# Tuning a minibinder against a Corynebacterium protein

The target was the cardiolipin synthase N-terminal domain-containing protein from Corynebacterium glaucum.

Target sequence: MEKNPLAELADHLLAALREGWNSLSRGQRRALGAVLVVDSTAKAIALADLARANKRRVRGPKWAWAPLITFVDILGWVSYFAAGKKR

Starting binder: SESEILKFLYEFQIEYYIDLLKDLVKLFKKVAKAEAEGEEEELEALGGISKQTLAIFIFKAVNDLLFIIAVYQYVDAND

Folding the sequences together gives this model.
């Protein structure tokens, strides 16, 4: 019986996440949750702002900022908010 | 076109994160086993990283991947 390579990865990943979560302290779990929520919220706000922004108001092409915001984590959305738009 | 470049960049990021998760899961299993068996020499060879630290990285990488997939689907749907 053949398994899809992605399904196999998902099975191993879920097992690692379950074991990993159980090994974390309560403080670690709270800190991780806070980081994930803050990062996801900031990314969503930055992308929404980018989508609404006029091309003339954005330093560089909008298509470059979107992957930067999503891929480079904190540096991505901080950079967009700090220097991504003119005035 | 800009839409094609954007979709390509996100497709690349998705594949990159999938490969990263494969490596992180492999490392997690090795570290978890070494910790359970008390193999301190193996733990040091693996970089001295804890199971807990790897778990945090894996959760973060999964969260990032899910977000990237959601953005890709939005871009593709509004093509």
């Amino acid at each position: 019986m053949e398994k899809n390579p992605l399904a196999e990865l998902a099975d191993h990943l879920l097992a690692a996440l379950r074991e990993g979560w159980n090994s974390l302290s309560r403080g670690q779990r709270r800190a991780l949750g806070a980081v994930l929520v803050v990062d996801s919220t900031a990314k969503a706000i930055a992308l929404a702002d980018l989508a609404r922004a006029n091309k003339r108001r954005v330093r560089g092409p909008k298509w470059a900022w979107a992957p930067l915001i999503t891929f480079v984590d904190i540096l991505g959305w901080v950079s967009y908010f700090a220097a991504g738009k003119k005035r | 076109s800009e839409s094609e470049i954007l979709k390509f960049l996100y497709e690349f990021q998705i594949e990159y994160y999938i490969d990263l998760l494969k490596d992180l899961v492999k490392l997690f299993k090795k570290v978890a086993k070494a910790e359970a068996e008390g193999e301190e020499e193996e733990l040091e060879a693996l970089g001295g990283i804890s199971k807990q630290t790897l778990a945090i990285f894996i959760f973060k990488a999964v969260n990032d991947l899910l977000f990237i997939i959601a953005v890709y689907q939005y871009v593709d749907a509004n093509d």

Nothing here was measured: all structures and binding effects came from computational prediction.

## Candidate 1: I58L, V62T, N63R

Following I58L, V62T and N63R, the binder was predicted to bind more strongly. Its N63 had rested against target L36 and hydrogen-bonded to S40. Arginine kept both contacts and added a hydrogen bond to the L36 backbone and a salt bridge to target D39, despite lying near the positive K43. Binder L58 and T62, also on the third helix, only grazed the patch around target L13 and L17. The arginine was the likeliest source of the gain, though it was not tested alone. All three substitutions were kept, making this design the reference for comparison.

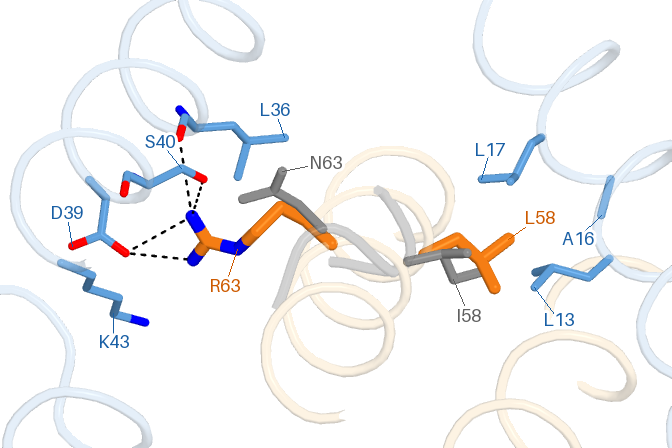
N63R and I58L near target L17, L36, D39 and S40, with old side chains in gray, new ones in orange and target residues in blue. Only one of the repeated predictions is pictured each time, with dashes for its possible hydrogen bonds; the description keeps to bonds found in a majority of the models.

## Candidate 2: K29T, K60L

It seemed from the model that K29T and K60L left affinity much lower. On the binder's first helix, K29 had hydrogen-bonded to target H12, whereas the shorter threonine made no lasting contact. Binder K60 had lain along target L36 and paired with D73; leucine met L32 instead and had no charge to offer. Losing both polar links probably contributed, and the reference stayed.

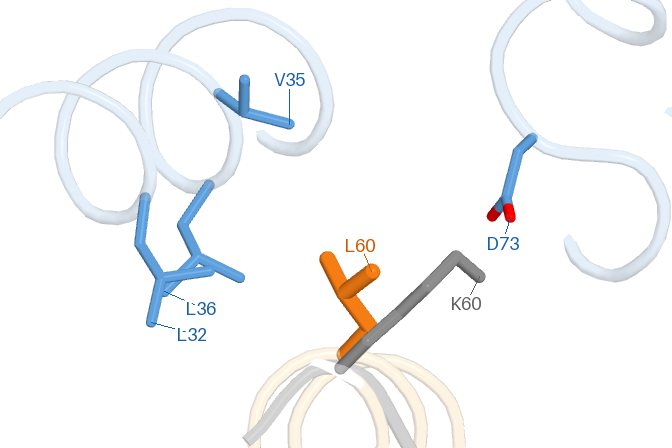
K60L with target L32, V35, L36 and D73.

## Candidate 3: V25I, L58N

In the V25I, L58N variant, predicted recognition was far poorer, and the binder could not be placed reliably. In the reference, binder V25 sat against target H12 and L13, with binder L58 at the edge of the same patch. Isoleucine may have crowded the site, or asparagine may have brought a polar group into oily surroundings. Neither was kept.

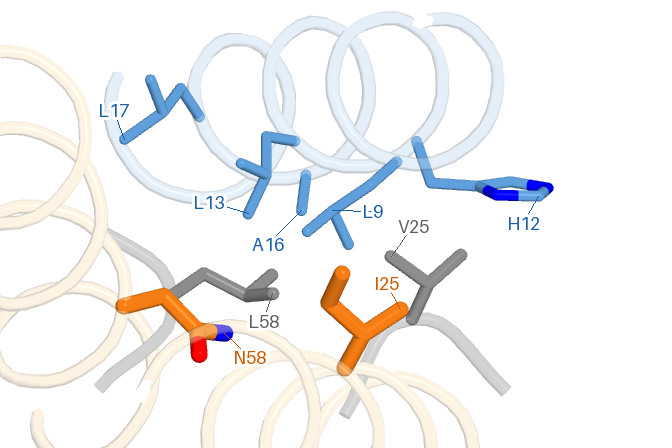
V25I and L58N with target L9, H12, L13, A16 and L17.

## Candidate 4: I5V, L21I, I56E

Against the target, the I5V, L21I, I56E variant performed far worse than the reference in the prediction, with no dependable binding geometry. Binder I5 had contacted target W63, binder L21 had met L13, and binder I56 had brushed L24 and L32. A charge beside those leucines could have been costly, as could the smaller or differently branched side chains on the first helix. The candidate was dropped.

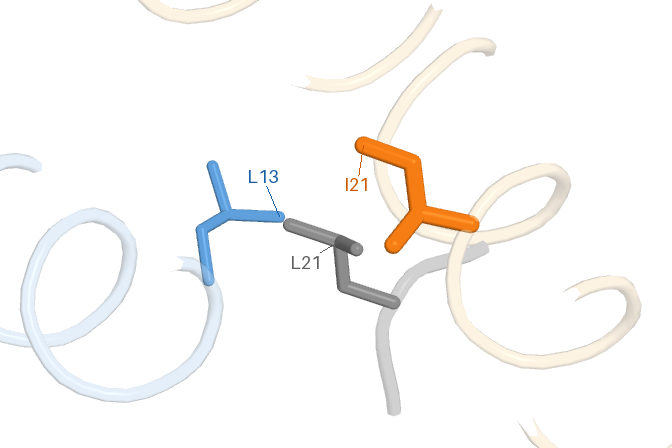
L21I beside target L13.

## Candidate 5: K51I, F59Q

With K51I and F59Q, binding was expected to be much poorer. No convincing complex emerged, so only the old contacts offered clues. Binder K51 had formed a salt bridge with target E19, which isoleucine could not replace. Binder F59 had nestled among target L17, W21 and L32, a hydrophobic cluster presumably ill suited to polar glutamine. The reference was retained.

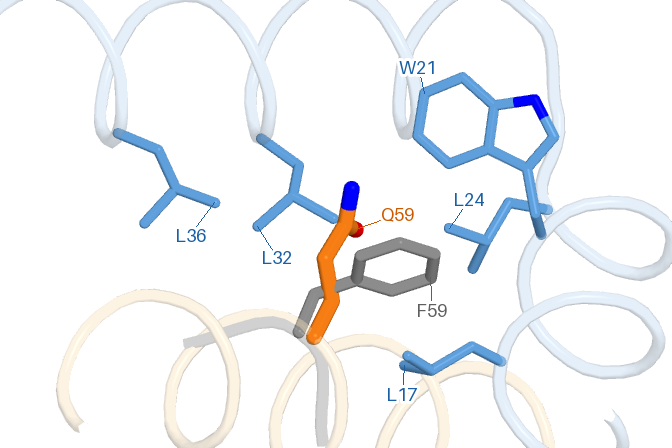
F59Q, overlaid on the reference pose, with target L17, W21, L24, L32 and L36.

## Candidate 6: I5F, Y10Q

Following I5F and Y10Q, the modelled binder bound far more weakly. Phenylalanine at binder position 5 still reached target W63. Binder Y10, however, had laid its ring against target P67, T70 and F71 while hydrogen-bonding to T70 and the A66 backbone, and glutamine sustained none of this. Tyrosine's pairing of a broad ring with a polar tip was probably the greater loss. Both substitutions were discarded.

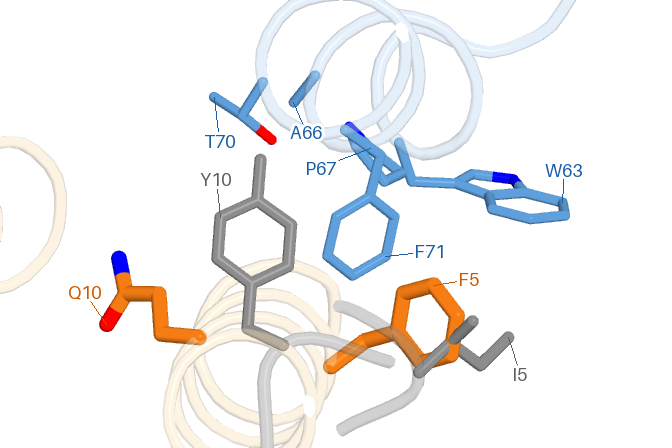
Y10Q and I5F with target W63, A66, P67, T70 and F71.

## Candidate 7: E2D, Q13V, K60M

E2D, Q13V and K60M appeared to leave predicted affinity lower. The binder's new D2 and V13 kept their predecessors' contacts with target W63 and F71, respectively. Its M60 spread across target L32, V35 and L36 but gave up the salt bridge to D73. As with leucine, hydrophobic contact seemed not to repay the lost charge pair. The reference stood.

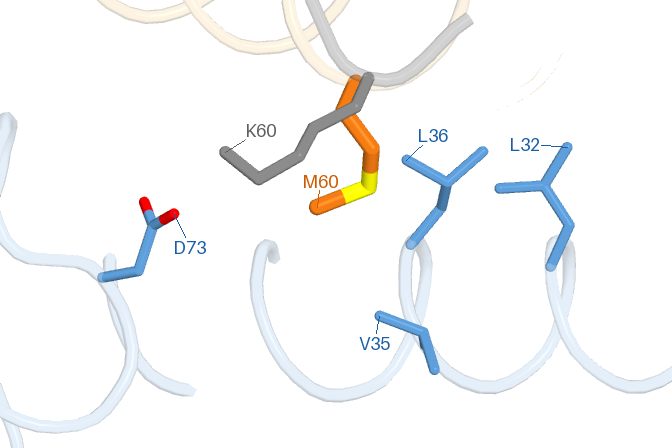
K60M with target L32, V35, L36 and D73.

## Candidate 8: K51Y, T62W

In the K51Y, T62W variant, computed recognition was much poorer, and the binder's position was uncertain. Tyrosine removed the charge that binder K51 had presented to target E19. Binder T62 had lightly touched target L13 and L17, where tryptophan's double ring may have fitted awkwardly. The two effects could not be separated, and neither substitution went forward.

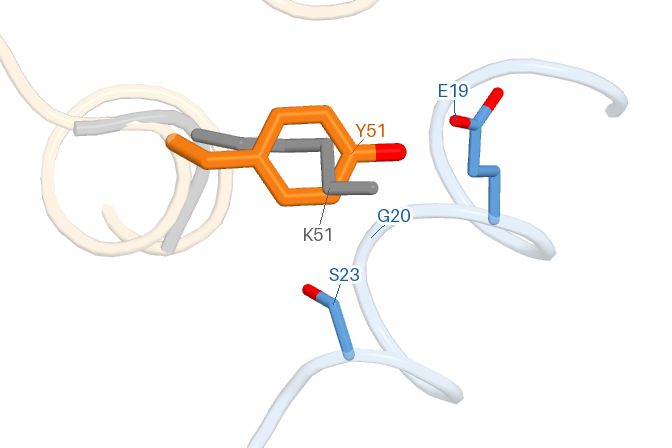
K51Y, overlaid on the reference pose, with target E19, G20 and S23.

## Candidate 9: E2K, L21V, R63H

The E2K, L21V, R63H variant was predicted to perform worse than the reference. Binder H63 touched target L36 and S40 but lacked arginine's hydrogen bonds and its salt bridge to D39, as might be expected of a shorter, mostly neutral side chain. Binder K2 kept contact with target W63 but brought a positive charge near K55, while binder V21 still met target L13. Either electrostatic change could have hurt, and the candidate was set aside.

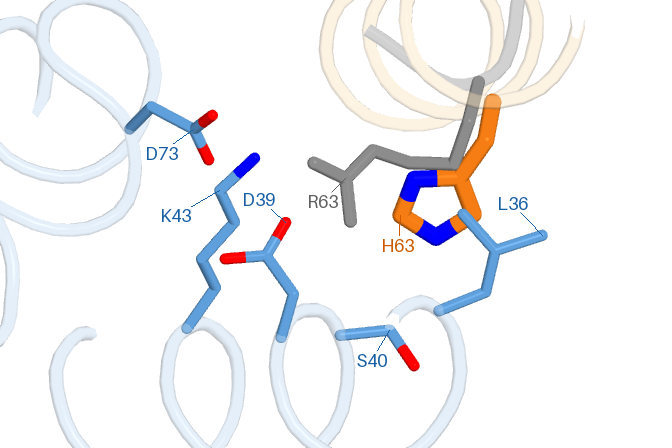
R63H with target L36, D39, S40, K43 and D73.

## Candidate 10: E39D, I68N

With E39D and I68N, binding was expected to be better. Binder position 39, in a loop, had no stable target contact before or after. On the third helix, I68 had packed against target F71, whereas asparagine only skimmed T70 and F71. Binder L9 gained contact with target F71, and binder Y10 lost target P67. These small shifts did not clearly explain the improvement. Both substitutions were carried into a new reference.

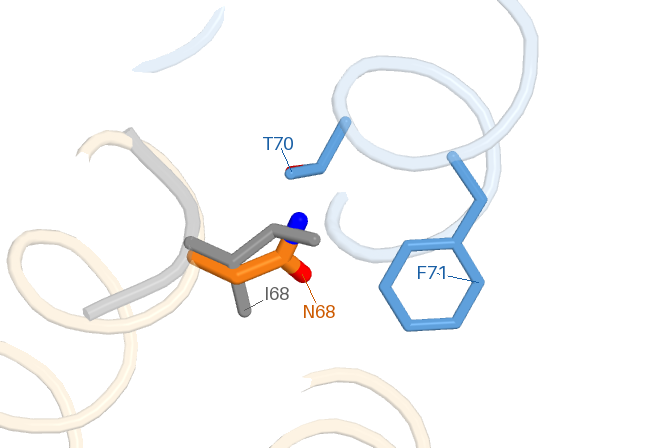
I68N with target T70 and F71.

## Candidate 11: K29H, Q52W, R63H

Following K29H, Q52W and R63H, the binder was predicted to bind more weakly. Its R63 had by now bridged both target D39 and D73, and histidine paired with neither. Binder H29 lacked lysine's hydrogen bond to target H12, and binder W52 met target Q28 in place of S23 and L24. The loss of polar contacts was a plausible cause. The reference was unchanged.

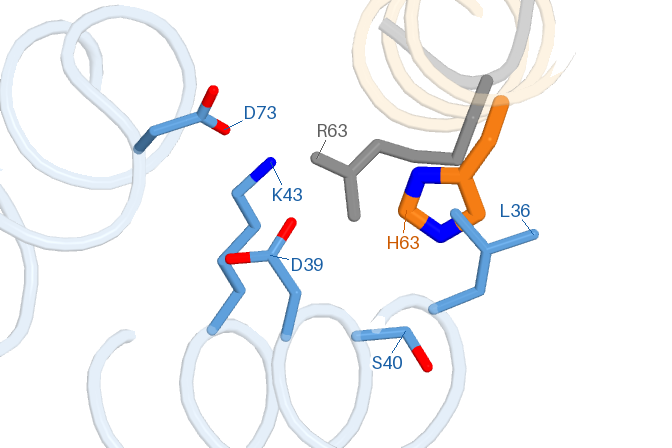
R63H among target L36, D39, S40, K43 and D73.

## Candidate 12: L21F, Q52L

It seemed that L21F and Q52L left computed affinity far lower, with no trustworthy pose to inspect. Binder L21 had contacted target L13, and binder Q52 had lain against target S23 and L24. The fit at position 21 may have been sensitive to shape, but the change at 52 could equally have been responsible. Neither was adopted.

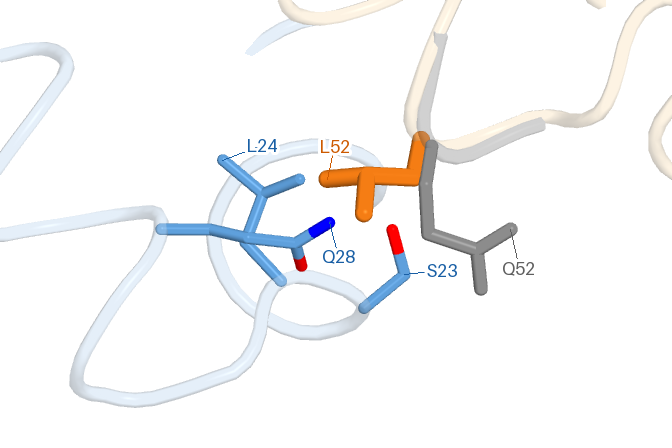
Q52L, overlaid on the reference pose, with target S23, L24 and Q28.

## Candidate 13: K22N, F59E, R63S

In the K22N, F59E, R63S variant, predicted recognition was far poorer, and no reliable complex formed. Binder K22 had rested on target L9. Glutamate at binder position 59 would have faced the hydrophobic target L17, W21 and L32 with a charge, and serine at 63 could not reproduce arginine's salt bridges. With several likely penalties at once, no single cause could be assigned. The candidate was dropped.

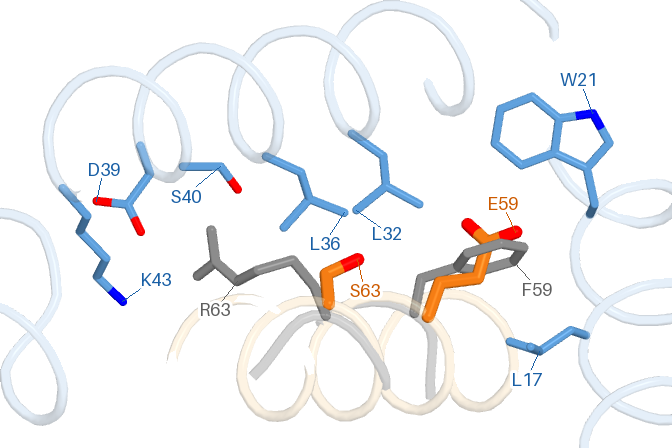
R63S and F59E, overlaid on the reference pose, with target L17, W21, L32, L36, D39, S40 and K43.

## Candidate 14: A45E, R63A

The A45E, R63A variant performed worse than the reference in the model. Binder position 45, on the second helix, made no persistent target contact in either form. Alanine at 63 retained only a glancing touch on target L36, with no hydrogen bonds or salt bridges. This pointed more directly to the arginine's value, although an indirect effect of A45E remained possible. The reference stayed.

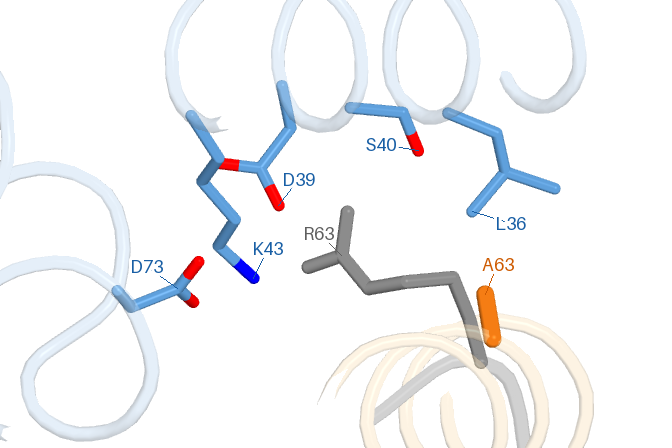
R63A with target L36, D39, S40, K43 and D73.

## Candidate 15: K29R, R63Y

With K29R and R63Y, binding was expected to be much poorer. Binder R29 preserved lysine's charge but lost its hydrogen bond to target H12, suggesting that charge alone was insufficient there. Binder Y63 covered target L36 and S40 without engaging D39 or D73, so a ring again appeared to be a poor stand-in for arginine. Both substitutions were discarded.

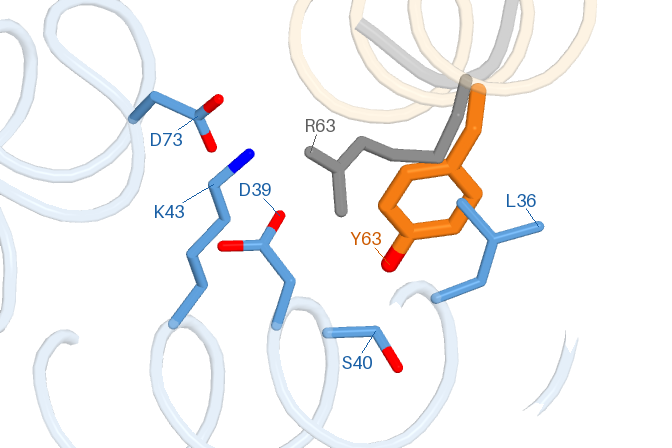
R63Y with target L36, D39, S40, K43 and D73.

## Candidate 16: I18W, D64N

Following I18W and D64N, the binder was predicted to bind about as strongly as before. Tryptophan extended binder position 18 from target L6 to L9 as well, and asparagine removed the negative charge that binder D64 had held near target D73. Both looked chemically helpful, but binder K60 lost contact with target L36, and binder R63 lost its hydrogen bond to that residue's backbone. Gains and losses may have cancelled. The reference was retained.

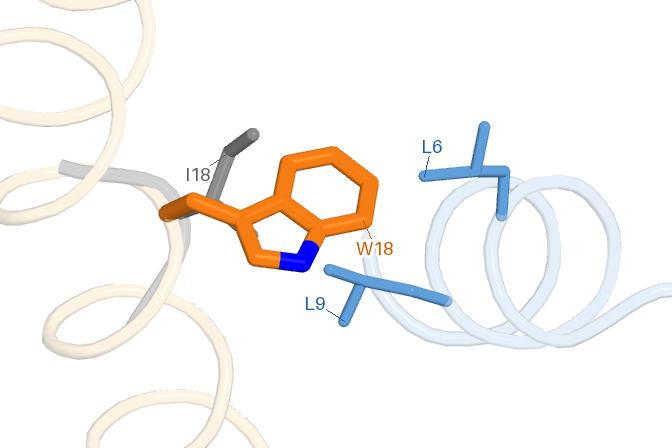
I18W with target L6 and L9.

## Candidate 17: T62Y, N68D

T62Y and N68D seemed to leave modelled affinity roughly where it was. Binder Y62 packed against target L13 and L17, which threonine had only grazed, showing that one aromatic ring could be accommodated. Binder D68 skimmed target T70 and F71 much as asparagine had, while binder I18 lost contact with target L6. The added packing brought no evident net benefit, and neither substitution was kept.

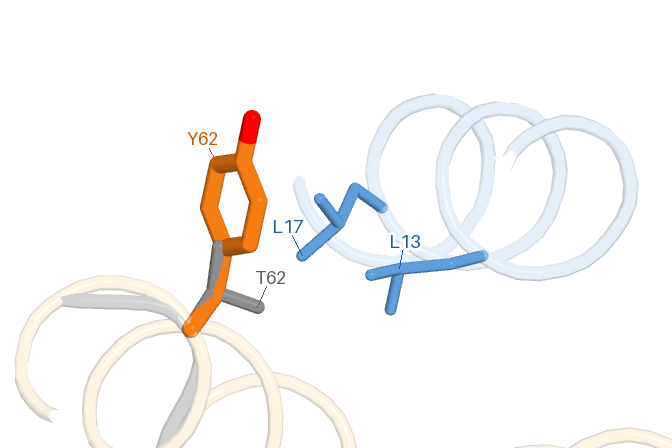
T62Y with target L13 and L17.

## Candidate 18: F28T, Y74F

In the F28T, Y74F variant, predicted recognition was poorer. Binder F28 had covered target A16, E19 and G20, where the small alanine and glycine left room for a ring; threonine only brushed A16. Binder F74 lost tyrosine's faint contact with target A51, and the salt bridge from binder K51 to target E19 also disappeared. Losing the ring at 28 probably mattered more. The reference stood.

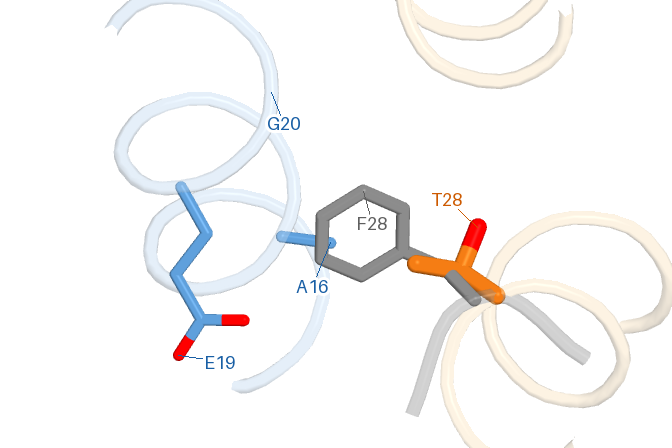
F28T with target A16, E19 and G20.

## The resulting design and the target's preferences

Candidate 10 was the best overall. It carried I58L, V62T, N63R, E39D and I68N, and its predicted binding was far better than that of the starting design, with a confidently modelled interface.

Final binder: SESEILKFLYEFQIEYYIDLLKDLVKLFKKVAKAEAEGDEEELEALGGISKQTLAIFLFKATRDLLFNIAVYQYVDAND

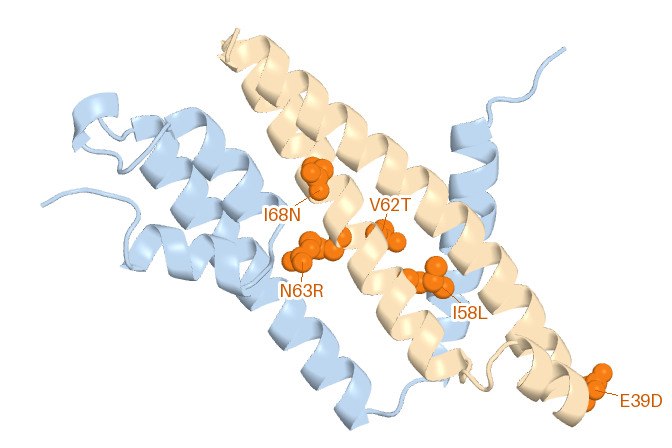
The whole final complex, with the target in pale blue, the binder in pale orange and side chains that differ from the start as orange spheres.

Because substitutions always came in groups, preferences at single positions remained inferences. The predictions favored long, positive side chains facing the target's acids: binder R63 at D39 and D73, binder K60 at D73, and binder K51 at E19. They also favored lysine at binder position 29, hydrogen-bonded to target H12.

Aromatic residues appeared to anchor the rest: binder Y10 at target A66, T70 and F71, binder F28 over target A16 and G20, and binder F59 among target L17, W21 and L32. Binder F67, never varied, lay against target A44, L47 and their neighbors. Aliphatic side chains completed the surface, with binder L21 and V25 at target L13, and binder I5 and L6 at target W63. Binder positions 18, 62, 64 and 68 seemed more tolerant.

The predictions argued against trading salt bridges for hydrophobic contact, replacing the aromatic anchors with polar residues, or reshaping binder L21. Above all, they favored keeping arginine at binder position 63, since every candidate that replaced it was predicted to bind more weakly.